Scientist: A tryptophan lies in a strand of the site on our target, a DUF5619 domain-containing protein. The binder is a nanobody, numbered sequentially along its chain.

Target: MKTLRLCLGEDIQFHEAQNIANAEAAKYLTDPMVLSWLNRKTGRHSPDVDCCREEGKEAWEIYAESRGGTLRVEMASQYVFIFREGLGNQTI

Starting binder: EVQLVESGGGLVQTGGSLRLSCTASGSISGFGNMGWYRQVPGTQYELVAGIIPDGGTIYEDSVKGRFTISRDNAKNTLYLQMNSLKPEDTGMYYCAGRDKVTNLASWGQGTQVTVSS

How do they meet?

Colleague: All structures and outcomes here are computed, and none has been tested experimentally. In the binder's CDR3 loop, Asn103 and Ala105 pair backbone to backbone with target Val34, while Arg98 forms a salt bridge with target Asp31. Framework residues widen the interface.

Scientist: How would binding shift if the binder took on I51L+I52L?

Colleague: It is predicted to weaken. Both CDR2 isoleucines graze target Leu87, and afterward only Leu52 does. Such faint contacts don't explain the loss. The starting sequence remains the working design, which changes only when a round improves on it.

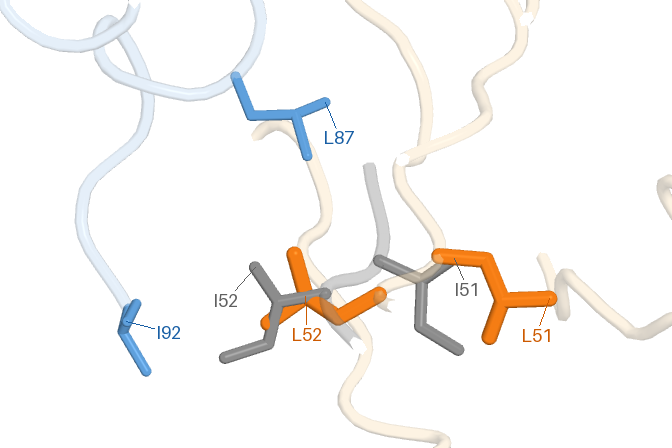
I51L+I52L near target Leu87 and Ile92, with old side chains gray, new ones orange and target residues blue. Only one of the repeated predictions is pictured each time, with dashes for its possible hydrogen bonds; the discussion ignores those that don't recur across predictions.

Scientist: Would N33L+L104W help or hurt?

Colleague: Help, by prediction, so both carry forward. In CDR1, Leu33 gives up a hydrogen bond to target Asp31 but adds target Gly86 alongside Leu87. Binder Leu104 touches only target Val34, whereas tryptophan also covers Leu35, Ser36, Trp37 and Ser46. Its broad ring plausibly buries more surface, though neither replacement is isolated.

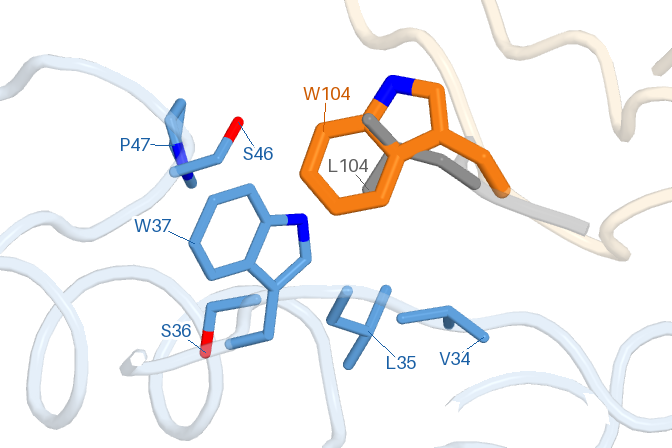
L104W beside target Val34, Trp37 and Ser46.

Scientist: Does N103F+A105I hurt binding?

Colleague: Yes, severely in the prediction, leaving no reliable pose. Phenylalanine cannot reproduce Asn103's hydrogen bond to target Asn22, and isoleucine may crowd the backbone pairing.

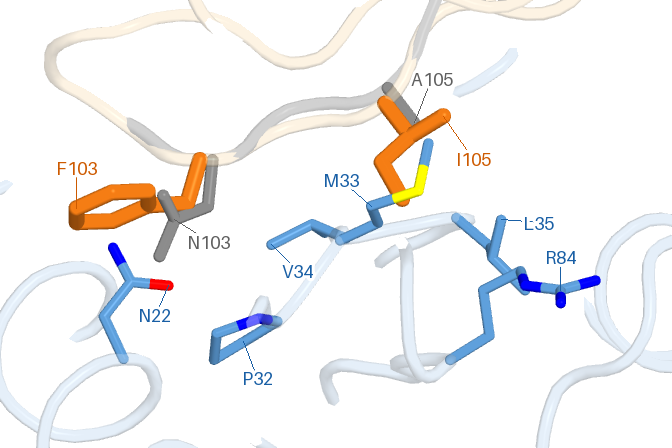
N103F+A105I overlaid on the earlier pose, near target Asn22 and Val34.

Scientist: Is the L33W+W104R variant going to bind worse?

Colleague: Yes, the prediction is far worse, with placement uncertain. Tryptophan may be too bulky beside target Leu87, while arginine brings charge to a largely nonpolar contact.

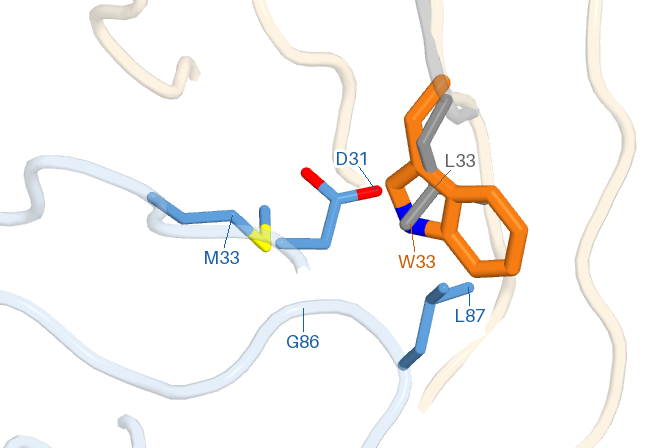
L33W overlaid on the earlier pose, near target Gly86 and Leu87.

Scientist: How would binding shift with L33V+R98D+N103F+W104E?

Colleague: It is expected to weaken greatly. No dependable structure emerges, but binder Asp98 could repel target Asp31, and both the Asn103 amide and the Trp104 ring are gone.

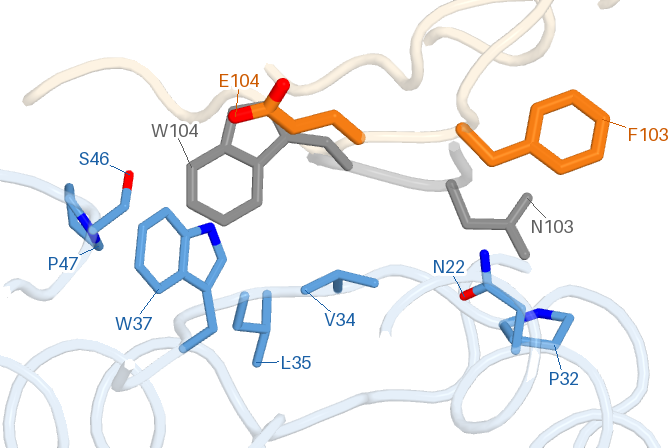
N103F+W104E overlaid on the earlier pose, near target Asn22 and Trp37.

Scientist: Would G56D+W104L help or hurt?

Colleague: Hurt, the predictions say. Asp56 in CDR2 only brushes target Ile92, while Leu104 retreats to target Val34 alone. Lost ring coverage seems the likelier cause.

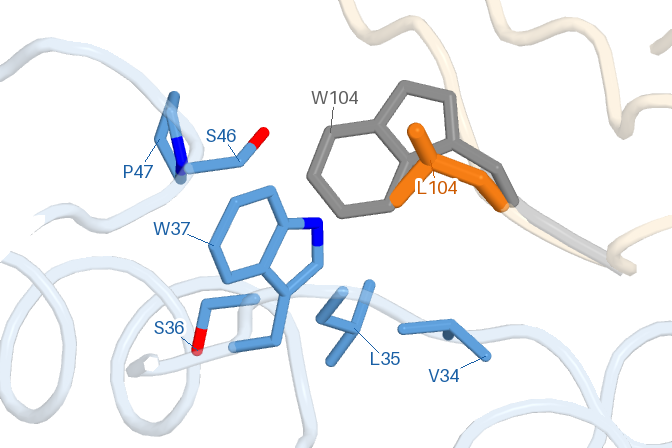
W104L beside target Val34 and Trp37.

Scientist: Does N103W+W104M hurt binding?

Colleague: Yes, modelled binding weakens. Binder Trp103 keeps the backbone pairing and reaches target Ala26, but loses the hydrogen bond to target Asn22. Met104 lets go of target Leu35 and Ser36. Those losses apparently outweigh binder Arg98 regaining a hydrogen bond to target Pro32's backbone.

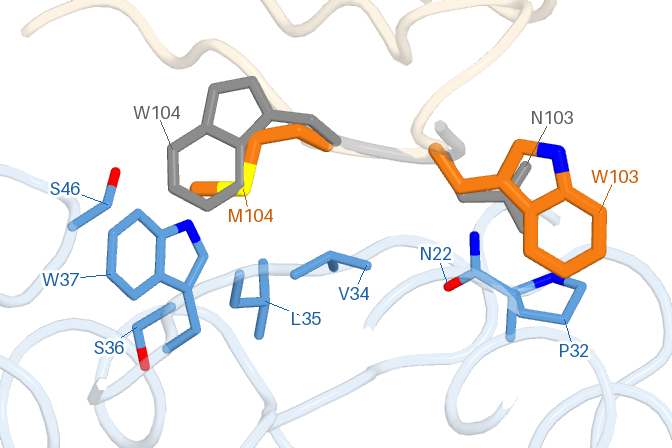
N103W+W104M near target Asn22, Val34 and Trp37.

Scientist: Will L33F+R98S+T102I+A105Y bind worse?

Colleague: Yes, much worse by prediction, with no trustworthy pose. Serine cannot make the salt bridge, and tyrosine may not fit where Ala105 rests against target Met33. Four replacements make blame hard to assign.

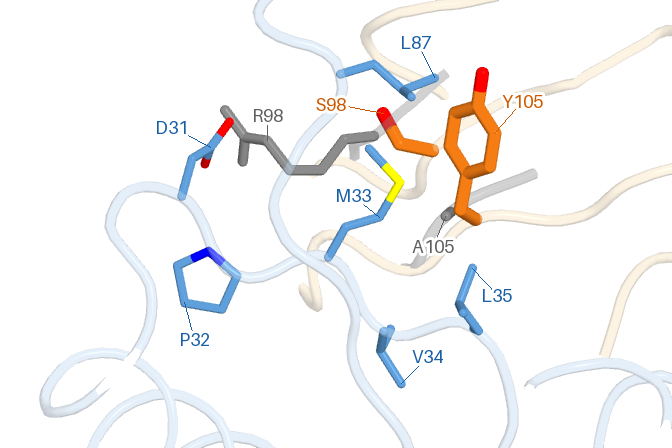
R98S+A105Y near target Asp31 and Met33.

Scientist: How would N103E+A105G shift binding?

Colleague: Predicted binding falls sharply, and the arrangement is unresolved. Glutamate replaces a neutral amide with a longer, charged group beside target Asn22. Glycine removes the methyl touching target Met33 and may loosen the paired backbone.

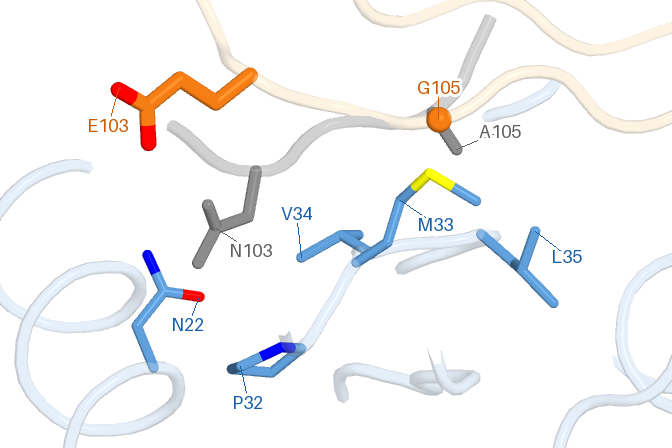
N103E+A105G near target Asn22 and Met33.

Scientist: Would L33V+R98L+N103Y+A105P help or hurt?

Colleague: Hurt badly, as computed. Without a settled pose I can only infer why: leucine removes the charge facing target Asp31, and proline lacks the backbone NH used in strand pairing.

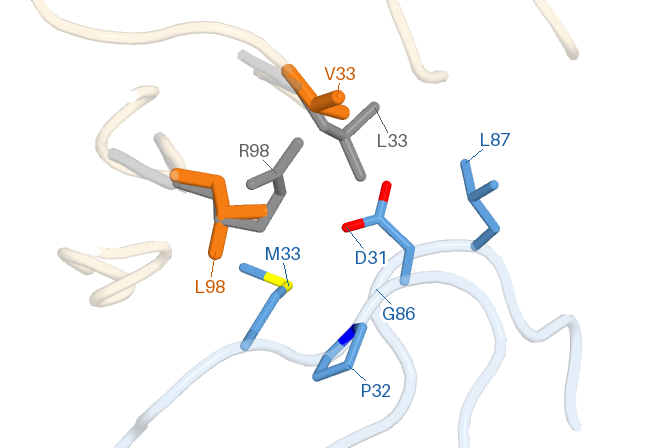
L33V+R98L overlaid on the earlier pose, near target Asp31 and Leu87.

Scientist: Does N103P+A105Y hurt binding?

Colleague: Yes, a large loss is predicted, with no clear binding mode. Both partners of target Val34 change, and proline's constrained backbone or tyrosine's bulk could disrupt the pairing.

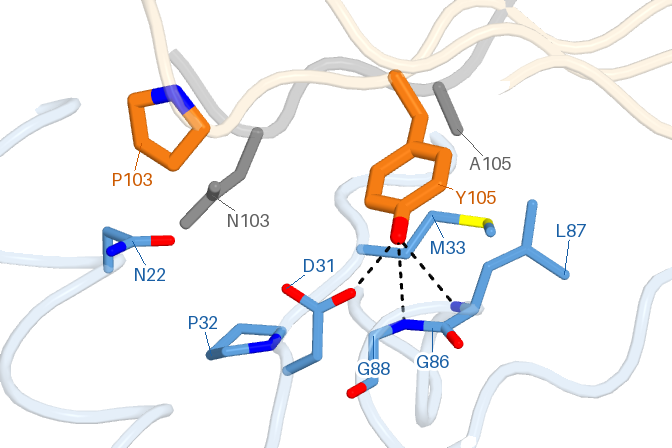
N103P+A105Y near target Asn22, Pro32 and Met33.

Scientist: Is R98Y+V101G going to bind worse?

Colleague: Yes, far worse in the model, which cannot place it reliably. Tyrosine forfeits the salt bridge. Binder Val101 only skims target Asn22, but glycine might make CDR3 too flexible.

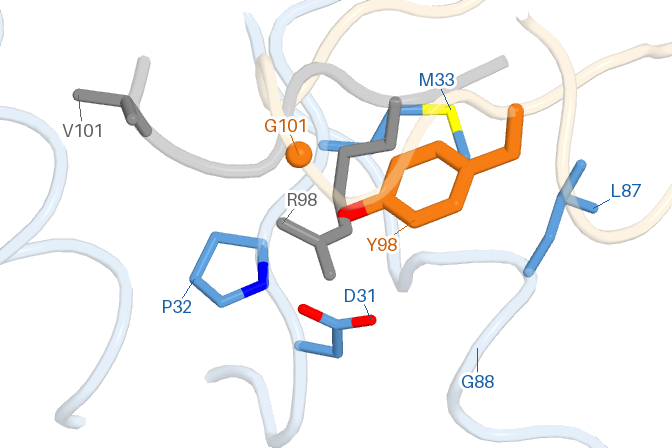
R98Y+V101G near target Asp31 and Met33.

Scientist: How would binding respond to R98S+T102P?

Colleague: It is expected to drop steeply, and the geometry is uncertain. The salt bridge is again removed, and proline could distort the loop where Thr102 touches target Gln18 and hydrogen-bonds through its backbone to target Asn22.

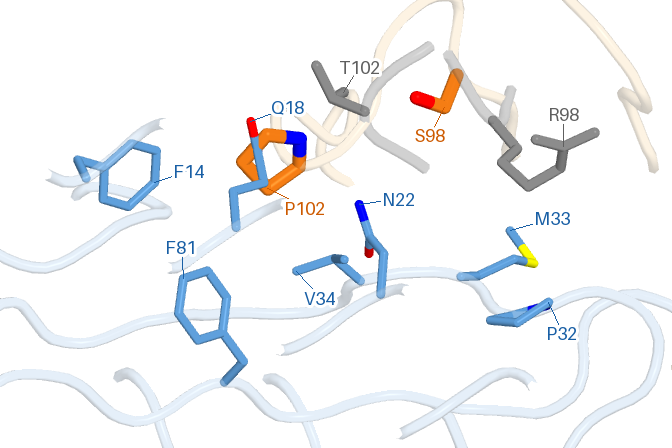
R98S+T102P overlaid on the earlier pose, near target Gln18, Asn22 and Met33.

Scientist: Would R98W+N103S help or hurt?

Colleague: Hurt greatly, by prediction, with no convincing complex. Tryptophan offers target Asp31 no charge, and serine may be too short to reach target Asn22.

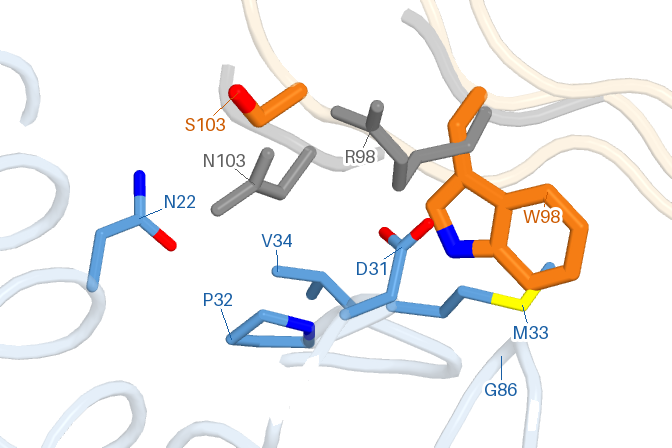
R98W+N103S overlaid on the earlier pose, near target Asn22 and Asp31.

Scientist: Does R98K+W104Y hurt binding?

Colleague: No, predicted binding improves greatly, making this the working design. Lys98 keeps the salt bridge and the contact with target Met33, and adds a hydrogen bond to target Pro32's backbone. Tyr104 releases target Leu35 and Ser36 but holds Val34, Trp37 and Ser46, now hydrogen-bonding to that serine. Charge and aromatic packing survive with new polar contacts, so either replacement could be responsible.

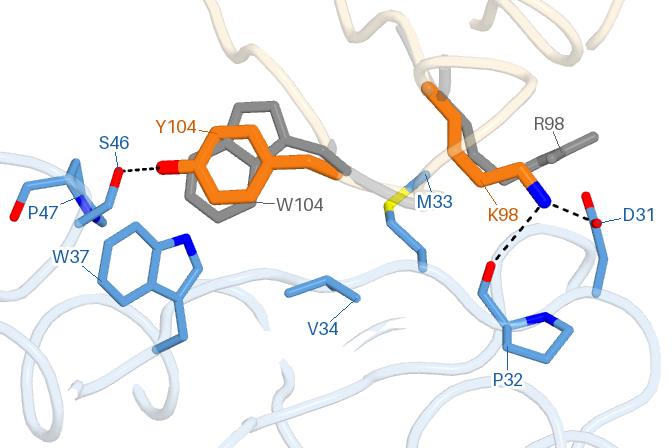
R98K+W104Y near target Asp31, Pro32, Trp37 and Ser46.

Scientist: Will T102K+Y104V bind worse?

Colleague: Yes, much worse as modelled, with the pose in doubt. Valine lacks the ring and hydroxyl that meet target Trp37 and Ser46, and lysine may fit poorly beside target Gln18.

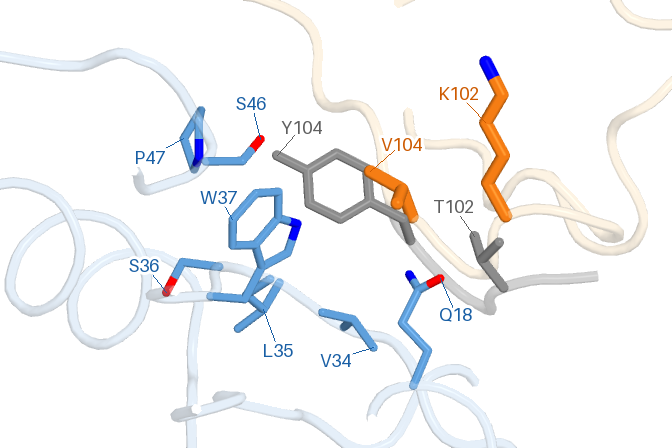
T102K+Y104V overlaid on the earlier pose, near target Gln18 and Trp37.

Scientist: How would binding shift with I52P+P53I+G56S+Y104W?

Colleague: It is predicted to strengthen, so all four are kept. Binder position 52 switches from target Ile92 to Leu87, while binder Ile53 and Ser56 make no lasting contact. Trp104 loses tyrosine's hydrogen bond but adds target Leu35, Ser36 and Pro47. Elsewhere, binder Leu33 and Tyr37 gain target Met33, and Leu33 also meets target Asp31. A reshaped CDR2 may contribute, so this doesn't establish that tryptophan beats tyrosine.

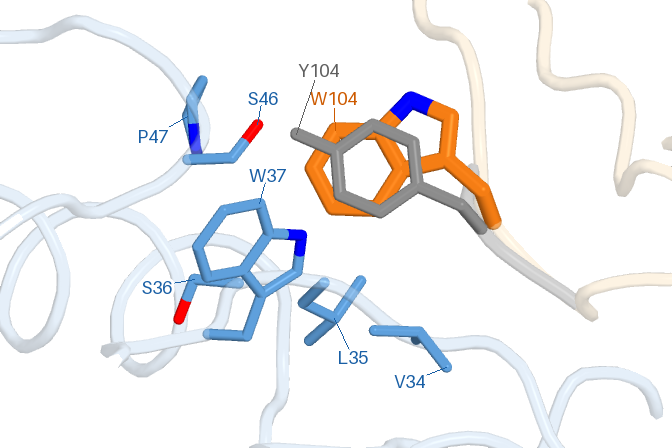
Y104W beside target Leu35, Trp37 and Pro47.

Scientist: Which design comes out best overall?

Colleague: The one carrying N33L+I52P+P53I+G56S+R98K+L104W. Its predicted binding is far better than at the start, and its interface is modelled with confidence.

Final binder: EVQLVESGGGLVQTGGSLRLSCTASGSISGFGLMGWYRQVPGTQYELVAGIPIDGSTIYEDSVKGRFTISRDNAKNTLYLQMNSLKPEDTGMYYCAGKDKVTNWASWGQGTQVTVSS

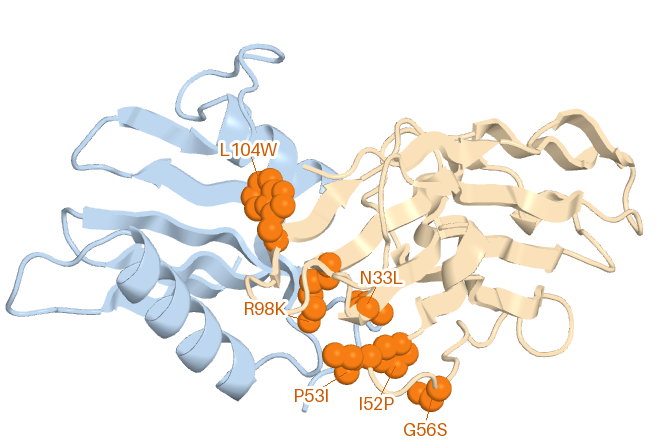
The final complex, with the target pale blue, the binder pale orange and side chains that differ from the start as orange spheres.

Scientist: What does this target want from a binder?

Colleague: The predictions favor a CDR3 that pairs with target Val34's backbone, using Asn103, whose amide also reaches target Asn22, and a small Ala105 against target Met33. They favor a positive side chain at 98 facing target Asp31, a large aromatic at 104 over target Val34, Trp37 and Ser46, and keeping Thr102 beside target Gln18.

Around that core, binder Leu33, Leu47 and Pro52 give target Leu87 nonpolar neighbors. Framework Tyr37, Gln44, Tyr45 and Trp107 add contacts, though no round varies them.

Because replacements always come in groups, individual preferences remain inferences. Still, the predictions argue against removing the positive charge at 98, losing the ring at 104, replacing Asn103, or putting bulk, glycine or proline at 105.